Redesigning a minibinder against a dehydrogenase domain

The target, a D-isomer specific 2-hydroxyacid dehydrogenase catalytic domain-containing protein from candidate phyla bacteria, has this sequence: MARYKVIVSDYDYADLEIEREILQRIGAELIPTQCKTEEEVIRVAEDADAILNQYAPISREVIASLKGCKAIGRYGIGVDTIDVKAATERGIAVVNVPSYCKDEVSDHTLIR

The starting design is a 63-residue minibinder: PSEEEIRELVRRGRASGKAFIVANASSERARRSFEALARERDRPFFVVSSPEDSLRVIAAILQ

The predicted pose of the binder on its target:
């Protein structure tokens, strides 16, 4: 049995090799899913130790269902999918996980 | 950041007793937006520089 369970609620990347490599070092199993709804997220993430999320809603209802989750990472610059107030009330860290796509390089170019 | 800096970040977050925000922001505008969110939610705010750093923070939180 893996020491930790990390659920990916949804993602649009070709693979999750970087995530798997880093998390394997601490004995965490990365379980990719492709949820679209709150109900789907609840079903797959209820017993997760951490969630990686891109677009699926991590609403107050989702957060209330989590039994031992310690962190939610959101792919992208913002954390708009995550009810940050609810996460704070449950002691769950919210971390952005920027994509390895060129959007961040484009931010430097476009924002100027 | 170094492994020691990540460990310290997690230690500070845990000691606060609050969920904390870790941001990887490529621009000062984005960074300020995350900082404002952290202040509005009264929680610690930290900046890291890469997706790998964000994942290393999550790994440290789990341990």

The site centres on a target strand running from Ala93 to Val97, which pairs with the binder's first strand. On one side, the binder's third helix lies against target Ile22, Leu52 and Ile26. On the other, its second helix and nearby loops approach target Gly78, Thr88 and Gly91.

All structures and effects on binding here are computational judgments of a predicted interface, not measurements. Each trial alters the baseline, the best design so far, and is compared with it.

Trial 1 makes the change F20Y, and the predicted strength of binding holds about steady. Binder Phe20, in the loop before the first strand, rests against target Ala93, and tyrosine does the same. The added hydroxyl finds no partner, and the baseline stays.

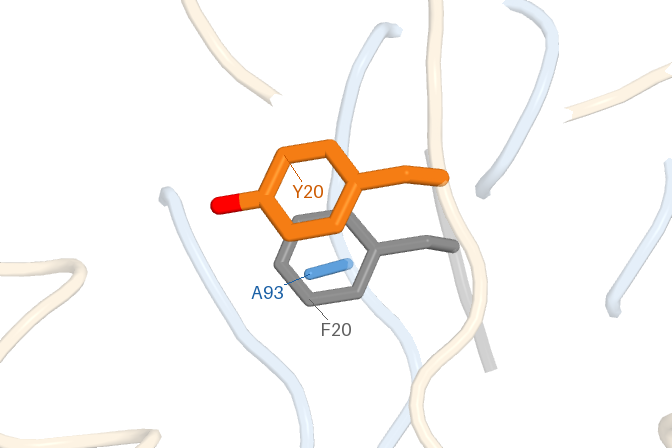
F20Y beside target Ala93, with the old side chain gray, the new one orange and target residues blue. Here and below, any dashes link polar atoms that lie close in one sampled model; the text goes by what most predictions agree on, which may be fewer bonds.

Trial 2 tests A19G, and the modelled complex suggests a much stronger binder. Ala19, in the same binder loop, leans on target Thr88 and Gly91. Glycine gives up that packing and forms a backbone-to-backbone hydrogen bond with Thr88, while binder Ile21 and Arg41 reach target Val84 and Lys85. Having no side chain and more backbone freedom probably lets the loop settle closer. A19G enters the baseline.

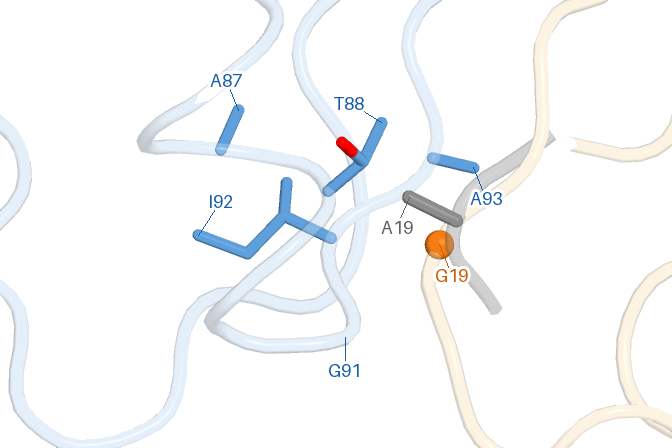
A19G with target Thr88, Gly91 and their neighbours.

Trial 3 combines V22L and L62E, and the predicted grip on the target loosens sharply. On the binder strand, Val22 makes backbone hydrogen bonds with target Val94 and Asn96, and leucine loses the bond to Asn96. At the end of the third helix, Leu62 nestles among target Tyr4, Ile26, Asp49, Ala50 and Lys70. Glutamate loses Ala50 and Lys70 and brings a negative charge close to Asp49. Binder Gly19 also loses its bond to Thr88. Weaker strand pairing and charge repulsion are both plausible causes, and neither change is kept.

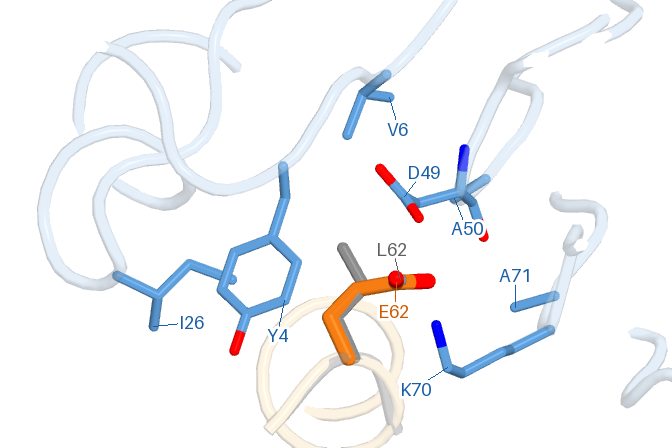
L62E among target Tyr4, Ile26, Asp49, Ala50 and Lys70.

Trial 4 pairs G19A with S49D, and together they decrease the predicted affinity. Alanine again trades the backbone bond to target Thr88 for side-chain packing, and binder Ile21 and Leu37 lose touch with target Val84. Binder position 49 has no lasting target contact as serine or aspartate. Trial 2 points to the returning alanine as the likely cause, though S49D is not tested alone. Both are dropped.

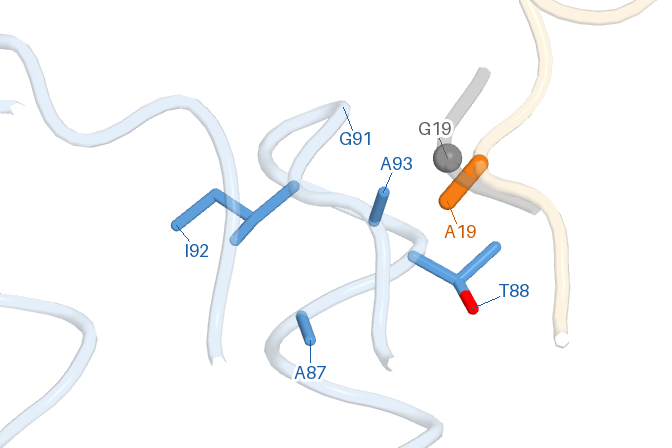
G19A with target Thr88, Gly91 and their neighbours.

Following F20I in trial 5, predicted binding is enhanced. Isoleucine keeps the backbone bond that Phe20 now makes with target Val94 but leaves Ala93. Binder Ile21 shifts from target Val84 to Val94, binder Arg29 and Ala30 replace Phe34 against target Ile77, and the bond from Gly19 to Thr88 disappears. These mixed exchanges do not clearly explain the gain. F20I joins the baseline.

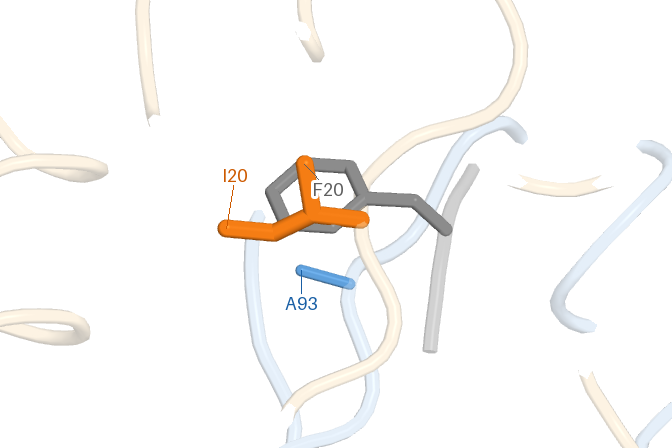
F20I beside target Ala93.

Trial 6 brings I20F and R41L, and the variant ranks far above the baseline for predicted binding. Phenylalanine recovers target Ala93, and the contacts rearranged in trial 5 revert, including the bond from Gly19 to Thr88. In the binder's second helix, Arg41 touches only target Lys85, whereas leucine covers Val84 as well.

This variant differs from the trial 2 design only by R41L, so that change accounts for the advance over that design. Leucine probably suits both the nonpolar valine and the hydrocarbon stem of the lysine, and it removes a positive charge from beside Lys85. Whether Ile20 would do as well alongside Leu41 is untested. The baseline now carries Gly19, Phe20 and Leu41.

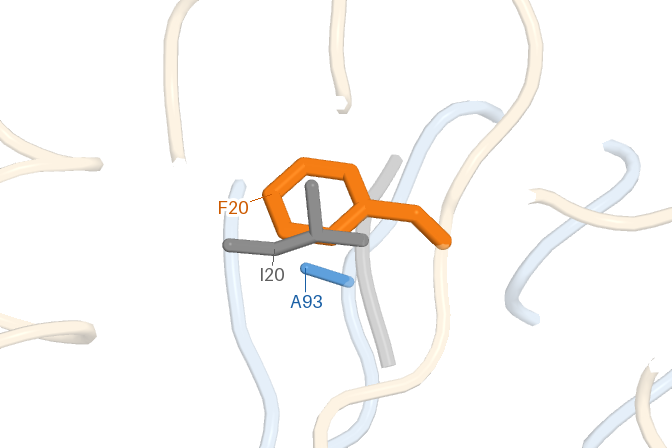
I20F beside target Ala93.

With A23G in trial 7, the computed strength of binding is essentially unchanged. This binder strand position only grazes target Asn96 as either residue, so the methyl group seems to contribute little. Binder Glu52 picks up target Ile22 without evident benefit, and Ala23 stays.

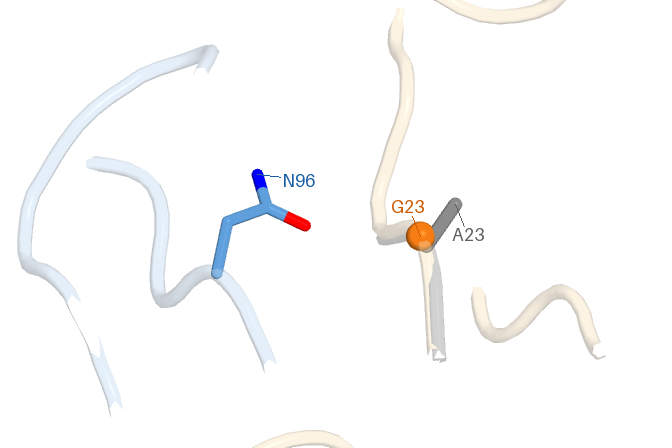
A23G near target Asn96.

Trial 8 tests S54V, which appears in the model to be a much weaker binder. Ser54, in the binder's third helix, hydrogen bonds to the backbone of target Asn96 and touches Val97. Valine contacts Val95 and Pro98 instead and has no hydroxyl to make the bond. Binder Asn24 also loses its hydrogen bond to Asn96, and contacts with target Val84 and Ile77 go. A small polar group that satisfies the target backbone seems worth more here than added hydrophobic surface. Serine is retained.

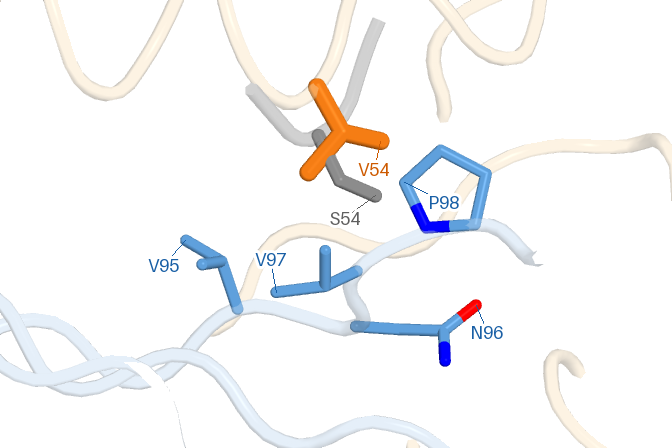
S54V against target Val95, Asn96, Val97 and Pro98.

In trial 9, G19Y greatly loosens the predicted grip. Tyrosine lies against target Gly91 and Ala93, but the backbone bond to Thr88 is gone, and binder Leu41 loses target Lys85. The bulky ring probably holds the loop away from its close fit. Glycine stays.

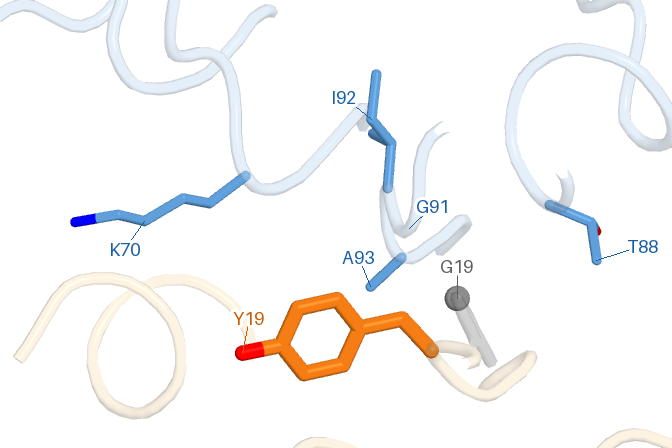
G19Y with target Thr88, Gly91, Ile92 and Ala93.

Trial 10 makes R56H, which leaves the predicted affinity about where it was. Arg56, in the binder's third helix, only brushes target Ile22. Histidine sits more fully against it, as does binder Glu52, while binder Ile58 loses target Val95. The gains and loss may offset each other, and the baseline stands.

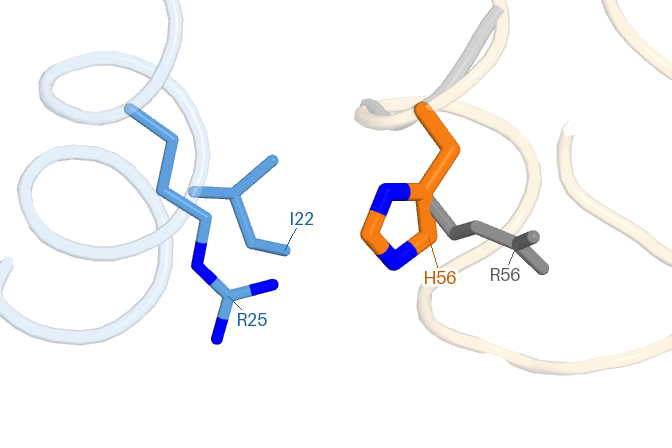
R56H near target Ile22 and Arg25.

After P51M and A59M in trial 11, computed binding is little altered. Both lie in the binder's third helix. Pro51 touches target Tyr100, whereas methionine reaches Ile18, Glu19, Val97, Pro98 and Lys102. Met59 adds target Ile22 and Leu23 to the alanine's contact with Ile26. However, binder Phe34 loses target Ile77 and Gly78, and binder Leu55 loses target Leu52. The long side chains may redistribute packing more than improve it, and neither is adopted.

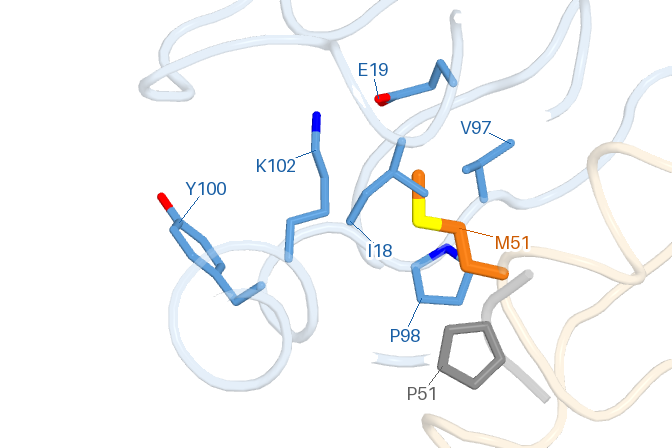
P51M among target Ile18, Glu19, Val97, Pro98, Tyr100 and Lys102.

Trial 12 tests F20D, which ranks far below the baseline for predicted binding. Aspartate keeps the backbone bond to target Val94 but loses Ala93. Isoleucine lost that contact too and still improved the prediction, so the likelier problem is a charge beside a nonpolar surface, where it is costly to shed water. Phe20 remains.

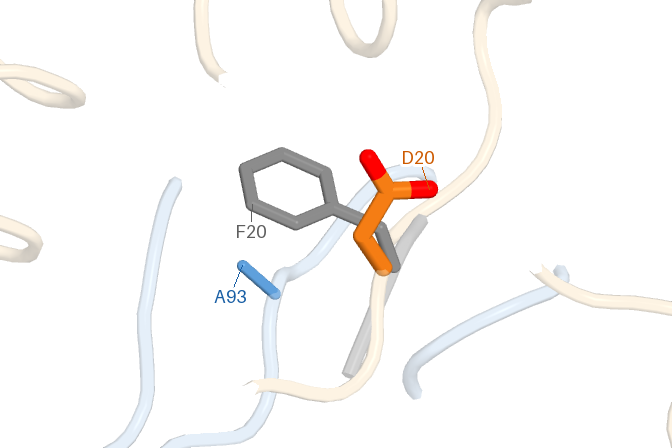
F20D beside target Ala93.

For K18N in trial 13, the predicted strength of binding stays much the same. Binder Lys18, in the loop, skims target Thr88 and Gly91, and asparagine adds only a faint touch on Glu89. Binder Ala30 replaces Phe34 against target Ile77, among other shifts. The lysine's charge seems unimportant, and the baseline is unchanged.

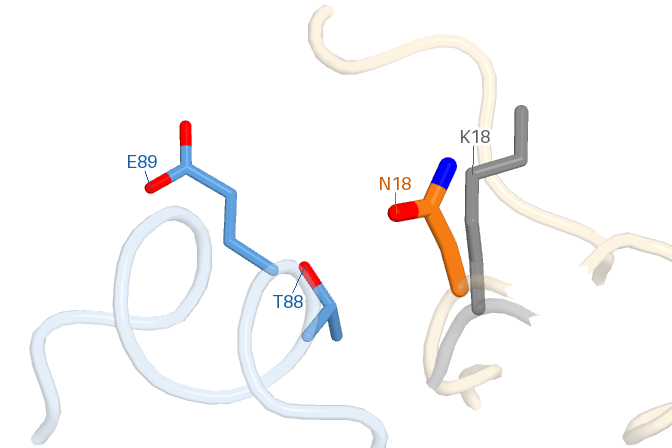
K18N near target Thr88 and Glu89.

Trial 14 introduces G19N, and the modelled variant looks like a far weaker binder. Asparagine hydrogen bonds to target Thr88 and the backbone of Ile92, and also touches Gly91. Yet glycine's backbone bond to Thr88 is lost, along with binder Arg43's hydrogen bond to Thr88 and binder Ile21's contact with target Val84. As with alanine and tyrosine, a side chain here seems to spoil the surrounding fit, even when it makes bonds of its own. The change is dropped.

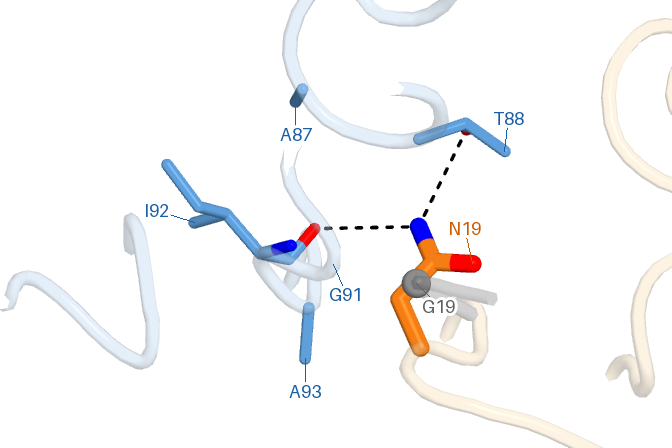
G19N with target Thr88, Gly91, Ile92 and their neighbours.

Trial 15 combines F20D and Q63V, and the predicted grip slackens greatly. Asp20 again loses target Ala93, and this time binder Gly19 loses its bond to Thr88. At the binder's C-terminus, valine touches target Ile26 just as glutamine does. F20D alone causes a large drop, so it probably explains this one, and Q63V evidently cannot rescue it. Neither is kept.

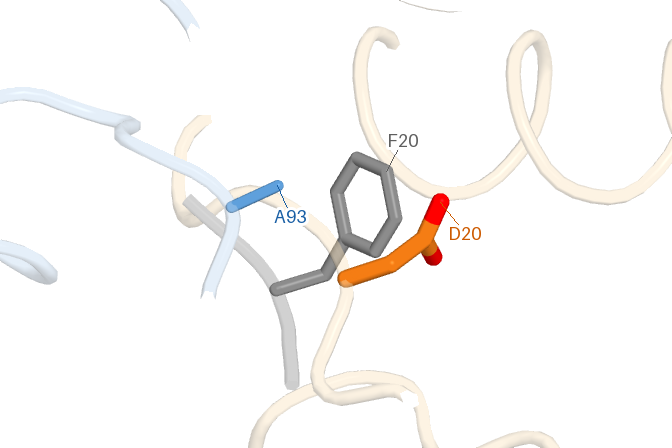
F20D, from the variant that also carries Q63V, beside target Ala93.

Trial 16 makes K18V, with no clear effect on predicted affinity. Like lysine, valine only skims target Thr88 and Gly91. Binder Arg29 and Ala30 take over from Phe34 at target Ile77, and binder Leu37 gains target Val79. Charged, polar and nonpolar residues thus fare alike at this peripheral position, and Lys18 stays.

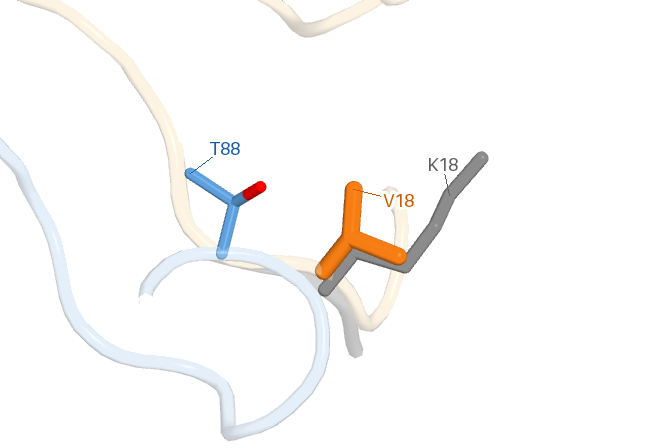
K18V near target Thr88.

The best design overall comes from trial 6 and differs from the start by A19G and R41L. It has a confidently modelled interface and is predicted to bind far better than the starting design.

Its sequence is: PSEEEIRELVRRGRASGKGFIVANASSERARRSFEALARELDRPFFVVSSPEDSLRVIAAILQ

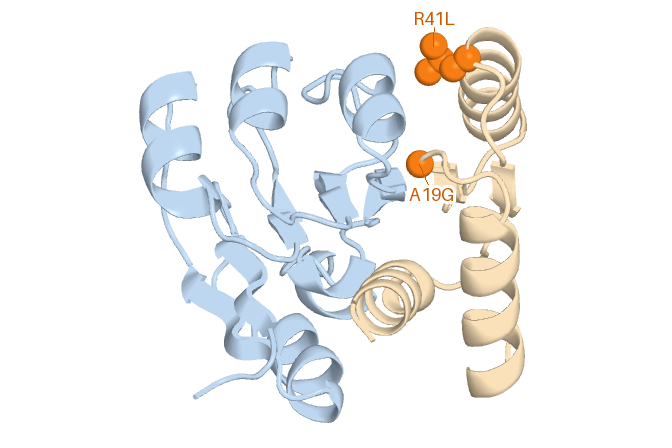
The whole final complex, with the target pale blue, the binder pale orange and the side chains that differ from the start as orange spheres.

The predictions favor a binder that brings its backbone close to this target. Binder position 19 does best as glycine, bonded to target Thr88, and positions 20 and 22 pair with the target strand at Val94 and Asn96. Position 20 suits an uncharged, largely hydrophobic side chain such as phenylalanine, tyrosine or isoleucine. Position 41 favors leucine over arginine against target Val84 and Lys85, and position 54 favors serine, whose hydroxyl meets the backbone of target Asn96. Binder Phe34, Leu55, Ile58 and Leu62 supply further hydrophobic packing in the model, though none is varied alone.

The predictions argue against a side chain at binder position 19, aspartate at 20 and valine at 54. They also disfavor Leu22 combined with Glu62, which puts an acid beside target Asp49. The changes tried at binder positions 18, 23 and 56, and the methionine pair at 51 and 59, are tolerated but bring no predicted gain, even where they add contacts.